# A minibinder for holo-[acyl-carrier-protein] synthase

The target is holo-[acyl-carrier-protein] synthase from Gammaproteobacteria.

Target sequence: MAVIIGIGVDIVDVNRIARLLDRFGYRFLRKILVEREFKAELSERRLAAYLAKQFAAKEAVSKALGTGVRAGVGFRSIKVLRDPYGKPYVELSGQAAEQAEMLGARFIHISLSDERDFAIAYATASSMI

Starting binder sequence: MASWRGTLSLKDGDRVRKLTISASGVPEELFREAVRTAKRQVEEILKLSGLPSVEVDERVERLR

Backbone model:
Amino acid sequence: MAVIIGIGVDIVDVNRIARLLDRFGYRFLRKILVEREFKAELSERRLAAYLAKQFAAKEAVSKALGTGVRAGVGFRSIKVLRDPYGKPYVELSGQAAEQAEMLGARFIHISLSDERDFAIAYATASSMI
Amino acid sequence: MASWRGTLSLKDGDRVRKLTISASGVPEELFREAVRTAKRQVEEILKLSGLPSVEVDERVERLR
């Protein structure tokens, strides 16, 4: 039985996210985020950085589940939330949850970081812990 | 900027599993650090799951 079911890493250029926000606005944001993930009162720069982290995190999780993100499907089935101490955690629904169940992926471990103009996300899907 | 592939090889006795990471348009050192971080995360999960003897090796290669 495999403990490590899959991994995913994604690295996103924040400036590319900023340009997509400039071009598509709220429509782009809604393709990535669900209501529980919205953050109020962010500057344009902070919003781009936040969305880059969310985008990278959801991409990394989808890779760890072996699906990849297909044409906007799946992004909203992967929620990346913060606990009261700011630690990111993942909740799966819909298609993502079904895939995790099929693979025996009981746990999704995630880590986020920034470096210069990039957001980086690391995800591991595992059967234990 | 170049394209990169990172491979983690999980060795458990005679069994070897390979897990891959790739990225394009990122600096080399950023990608290498990302692979090292992924390796550490996998190692910690294995340790906490009672499998500290599973070896994890990393390799990074440049694609075109």

Every structure and binding outcome here comes from computation, not from experiment.

## The helix and second strand

Should I prioritize Ile45 to Val when choosing which binders to make? Yes, predicted binding rises. This binder helix position keeps its packing against target Ile4 and His109 but lets go of Thr124. Nearby, binder Gln41 gains contact with target Tyr122 and a hydrogen bond to the Thr124 backbone, perhaps because valine leaves more room. This variant becomes the parent sequence, the base for further mutations.

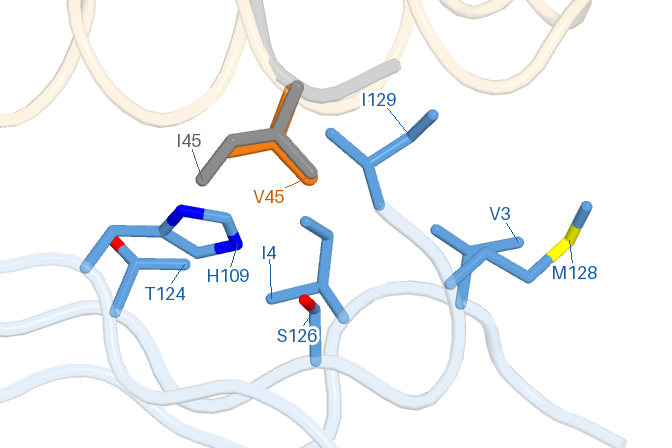
Ile45 to Val near target Ile4, His109 and Thr124, with the old side chain gray, the new one orange and target residues blue. These views use one predicted model apiece and draw its polar contacts as dashes; some don't hold up in repeat predictions, and the text doesn't count them.

Would Leu19 to Lys make the binder behave any differently from the parent sequence? No, predicted binding is essentially the same, and Leu19 stays. On the second strand, lysine's long stem probably substitutes for leucine against target Ile7. It gains a hydrogen bond to the target Ile5 backbone while binder Arg17 loses one.

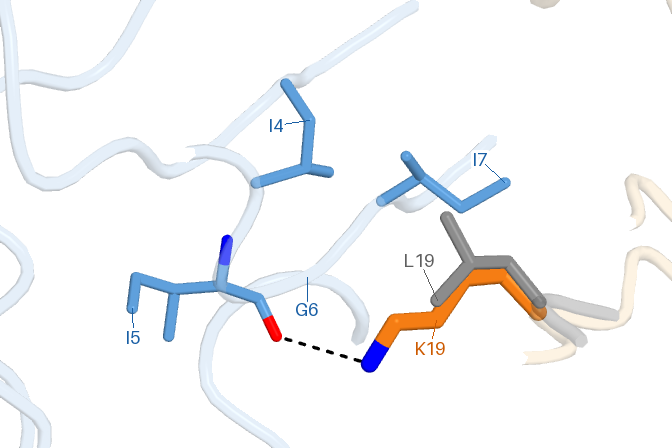
Leu19 to Lys beside target Ile5 and Ile7.

## The helix ends and first strand

Should I expect Leu10 to Tyr with Ser49 to Leu to leave binding intact, or change it? Expect a large change for the worse. The first-strand tyrosine only grazes target Ile4, while the helix leucine trades target Met128 for Val3 and Ile129. Binder Arg17 and Gln41 lose hydrogen bonds to the target backbone. Either mutation could be responsible.

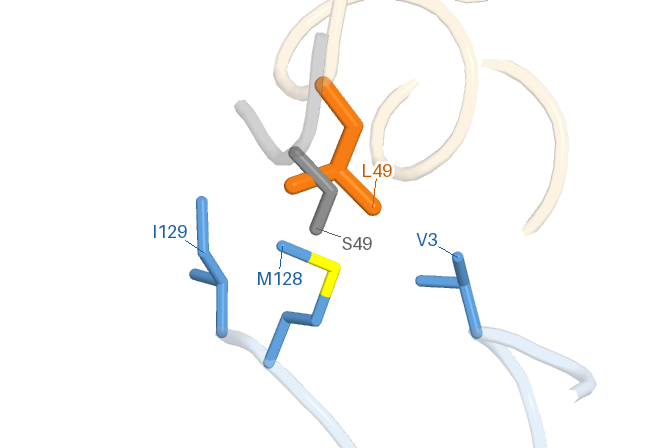
Ser49 to Leu near target Val3, Met128 and Ile129.

Could Ser49 to Ile alone weaken the interaction? Yes, it is predicted to weaken it greatly. Isoleucine keeps target Met128 and adds Val3 and Ile129, but binder Val42 loses target Ile4. Extra bulk here may shift the helix.

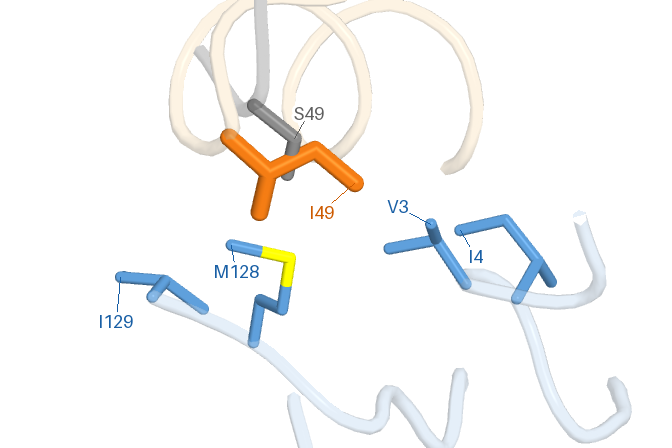
Ser49 to Ile near target Val3, Met128 and Ile129.

Would the Leu30 to Tyr variant be preferred over the parent sequence? No, the parent is predicted to bind far better. Tyrosine still meets target Glu115, Phe118 and Ile120, adding hydrogen bonds to Arg116 and the Glu115 backbone. Farther along, binder Gln41 loses target Tyr122 and binder Ser49 loses target Met128, suggesting that the ring displaces the helix.

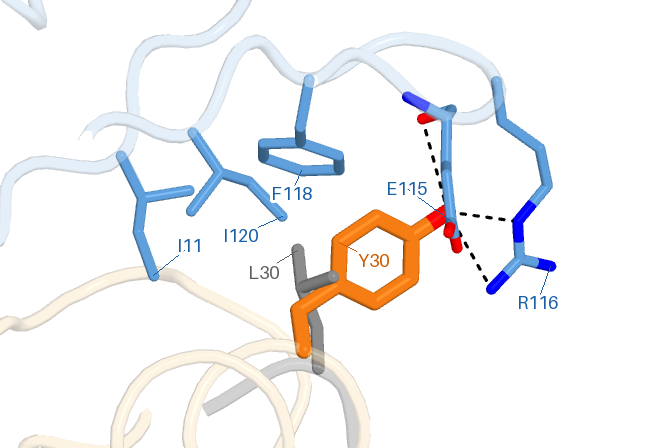
Leu30 to Tyr among target Glu115, Arg116, Phe118 and Ile120.

## The loop and helix face

Should I prioritize Val26 to Asp with Gln41 to Ala? No, predicted binding falls sharply. The loop aspartate still touches target Ile11, setting a charge against a hydrophobic side chain. Alanine gives up glutamine's packing and its hydrogen bonds to target Thr124. This variant cannot separate the two effects.

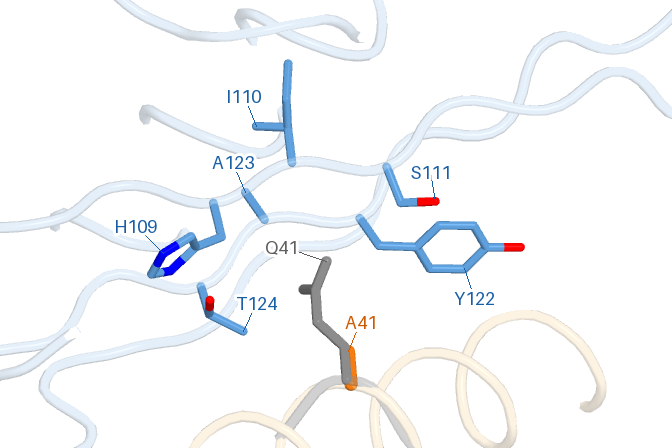
Gln41 to Ala opposite target Tyr122 and Thr124.

Would Thr37 to Glu with Leu48 to Pro make any difference? Yes, modelled binding is much weaker. Glutamate stays against target Tyr122, but proline, which tends to disrupt helices, scarcely reaches target Ile129. Binder Gln41 also loses its hydrogen bonds to target Thr124, and new contacts with target Met1 apparently fail to compensate.

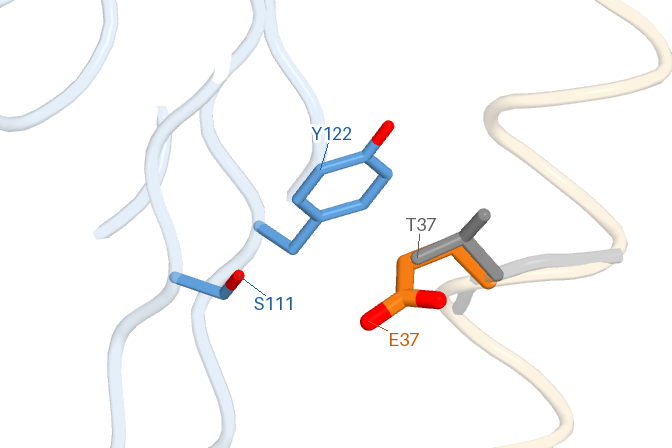
Thr37 to Glu near target Ser111 and Tyr122.

Should I expect Gln41 to Ala on its own to leave binding intact? No, expect it to become far worse. The hydrogen bonds to target Thr124 and packing against Tyr122 disappear, and binder Val45 loses target His109. This mutation is damaging even without the loop change, which suggests that glutamine anchors the helix.

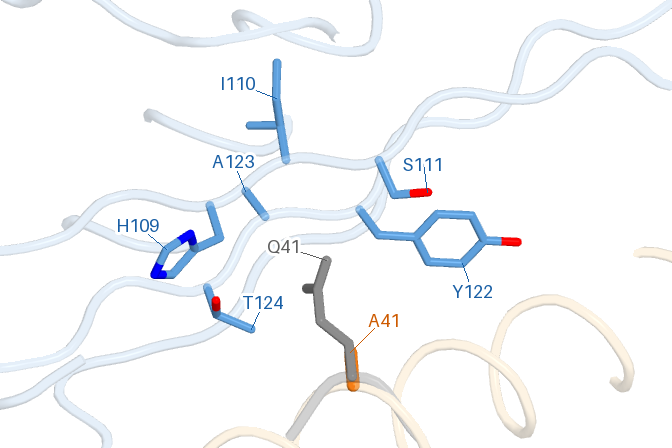
Gln41 to Ala near target His109, Tyr122 and Thr124.

Could Ala38 to Tyr weaken the interaction? Yes, the predicted loss is large. Alanine only brushes target Val9 and Tyr122, whereas tyrosine presses against both, reaches Ile7 and Ala123, and hydrogen-bonds to the target backbone. However, binder Leu8 loses target Ile7, and binder Gln41 loses its bonds to target Thr124. The ring may act as a wedge.

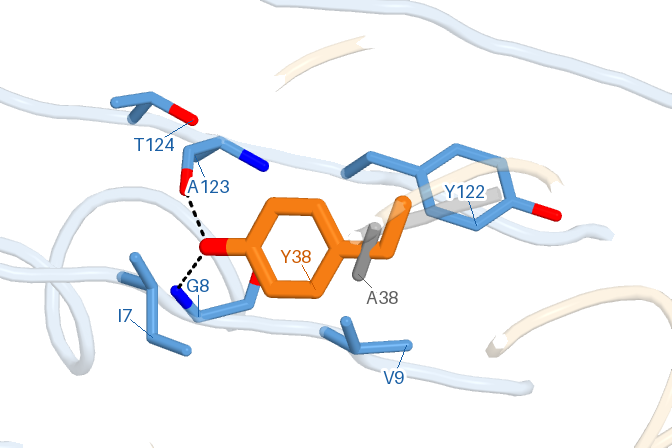
Ala38 to Tyr among target Ile7, Val9, Tyr122 and Ala123.

Would the Leu46 to Phe variant be preferred? No, the parent sequence is predicted to bind better. Phenylalanine keeps target Ile4 and adds Met1 and Val3. Binder Leu10 loses target Ile4, though, and binder Gln41 again loses its hydrogen bonds, which probably outweighs the added packing.

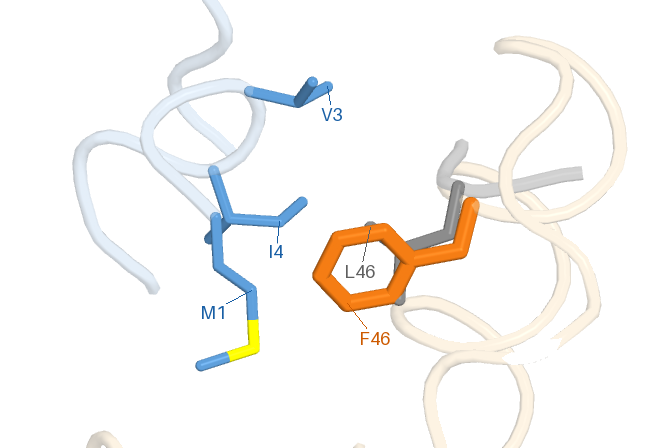
Leu46 to Phe beside target Met1, Val3 and Ile4.

## The second strand and neighboring helix

Should I prioritize Arg17 to Gln? Yes, predicted binding rises, and Gln17 joins the parent sequence. This strand position keeps its hydrogen bond to the target Ile4 backbone and loses the one to Ile5, while binder Leu19 gains contact with target Ile4. A shorter, neutral side chain may let the strand settle better.

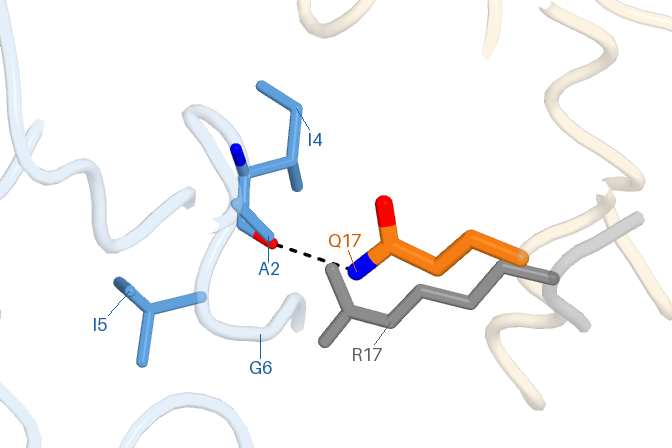
Arg17 to Gln beside target Ile4 and Ile5.

Would the Leu19 to Val variant bind any differently? Yes, it is predicted to bind more weakly. Valine keeps target Ile7 but seems too short to reach Ile4. Binder Leu8 also loses target Ile7, although binder Val42 gains it.

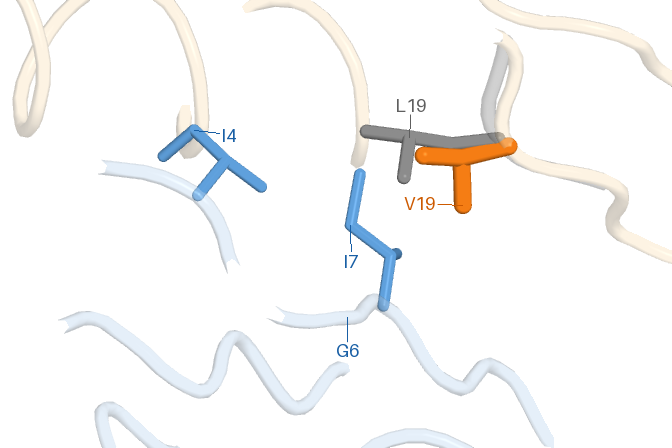
Leu19 to Val near target Ile4 and Ile7.

Should I expect Ala38 to Trp to leave binding intact, or change it? Expect a change much for the worse. No reliable bound arrangement emerges, so contacts cannot explain the result. Crowding is plausible, given the outcome with tyrosine.

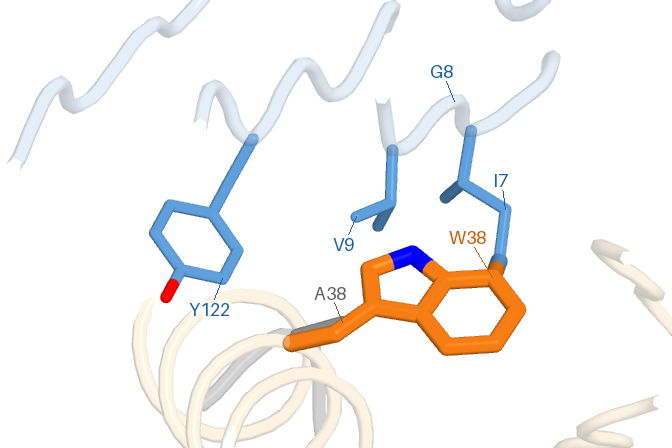
Ala38 to Trp near target Ile7, Val9 and Tyr122.

Could Leu19 to Phe with Glu29 to Asp weaken the interaction? That is unlikely, as the pair is predicted to strengthen it. Phenylalanine lies along target Ile4, Ile5, Gly6 and Ile7, extending leucine's coverage. On the helix, aspartate forms a salt bridge with target Arg116, where glutamate has no lasting contact. Neither mutation can take sole credit, and both enter the parent sequence.

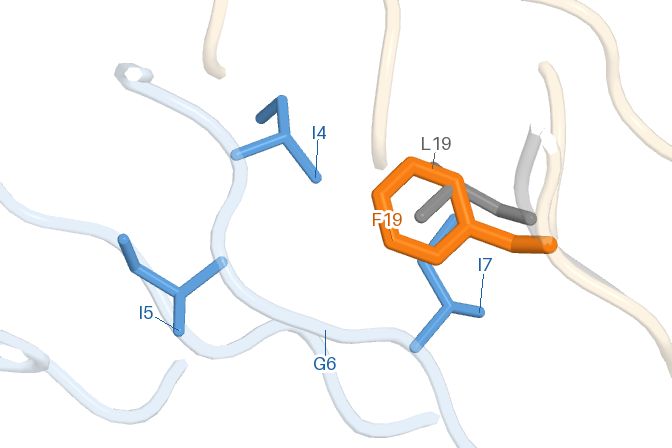
Leu19 to Phe along target Ile4, Ile5, Gly6 and Ile7.

Would the Ala38 to Gly variant be preferred? No, the parent sequence has better predicted binding. Glycine's backbone hydrogen-bonds to target Tyr122, but binder Val26, Leu30 and Thr37 lose target Phe118, Ile11 and Tyr122, respectively. Its flexibility may loosen the helix.

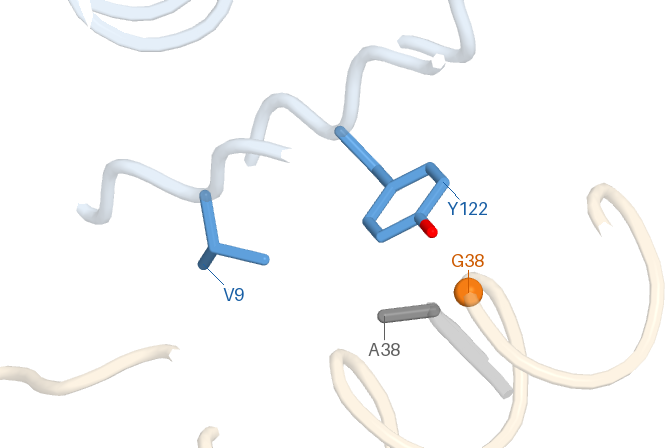
Ala38 to Gly beside target Val9 and Tyr122.

## The first strand and interface edges

Should I prioritize Leu30 to Ile with Leu48 to Gln? There is no particular reason to, since predicted binding is about unchanged. Isoleucine keeps most of leucine's contacts, exchanging target Ile120 for Glu115, and glutamine still rests against target Ile129. Neither mutation is kept.

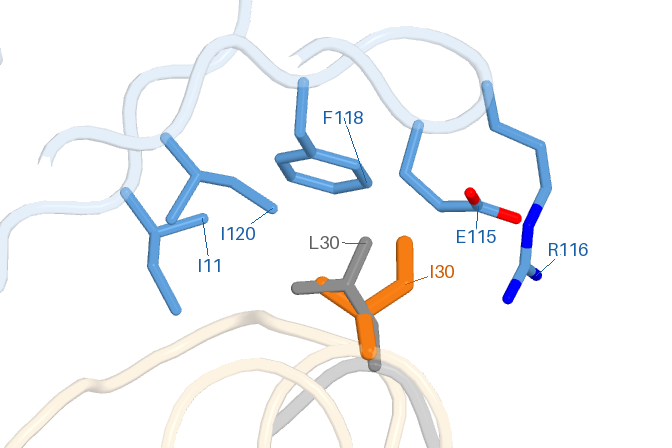
Leu30 to Ile among target Ile11, Glu115, Phe118 and Ile120.

Would Leu10 to Glu with Leu48 to Val alter binding? Yes, modelled binding is weaker. Glutamate retains contact with target Ile4 but brings charge to a hydrophobic patch, and the shorter valine hardly meets target Ile129. Binder Gln41 also loses its bond to the target Thr124 backbone. Either mutation may contribute.

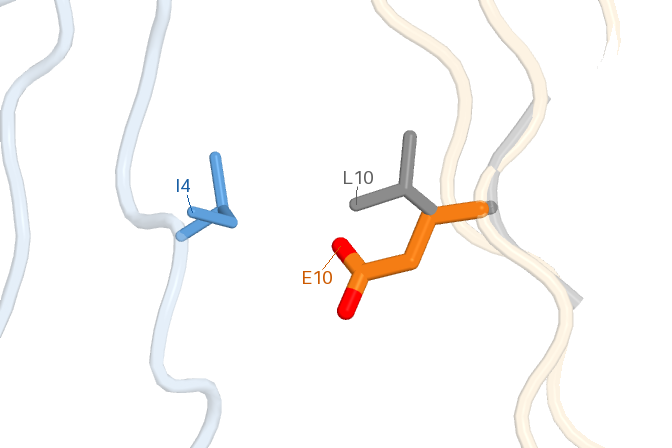
Leu10 to Glu beside target Ile4.

Should I expect Leu8 to Ile to leave binding intact, or change it? Expect it to stay intact. These similarly sized hydrophobic residues both contact target Ile7 from the first strand, and the parent sequence keeps Leu8.

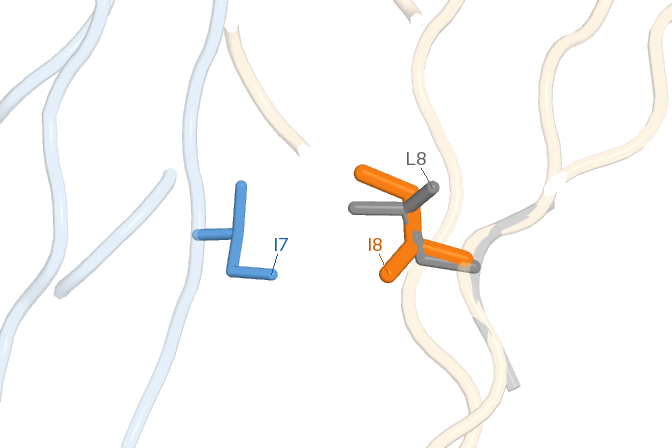
Leu8 to Ile beside target Ile7.

## The whole interface

The best design combines Ile45 to Val, Arg17 to Gln, Leu19 to Phe and Glu29 to Asp. It is predicted to bind far better than the starting design, with a confidently modelled interface.

Final binder sequence: MASWRGTLSLKDGDRVQKFTISASGVPEDLFREAVRTAKRQVEEVLKLSGLPSVEVDERVERLR

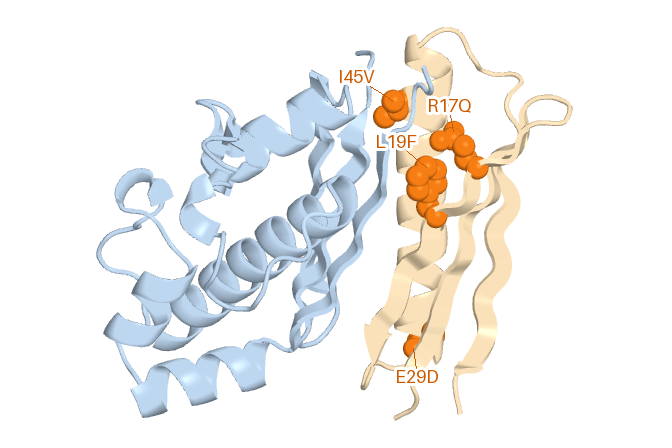
The final complex, with the target pale blue, the binder pale orange and side chains that differ from the start as orange spheres.

The predictions favor hydrophobic cover for target Ile4, Ile7 and Val9, supplied by binder strand residues Leu8, Leu10, Phe19 and Ile21 and helix residues Val42, Val45 and Leu46. Binder position 19 appears to need more reach than valine offers, while position 45 prefers valine to isoleucine. Binder Val26, Pro27 and Leu30 cover another patch around target Ile11 and Phe118.

The clearest polar requirement is binder Gln41, which hydrogen-bonds to target Ser111 and Thr124 in the final model. The predictions also favor glutamine at binder position 17 and, in combination with Phe19, an aspartate at 29 facing target Arg116.

Along the binder helix, they favor alanine at 38, serine at 49 and an aliphatic residue at 30. They argue against aromatic rings at 30, 38 and 46, glycine at 38, and extra contacts that come at the expense of Gln41's hydrogen bonds.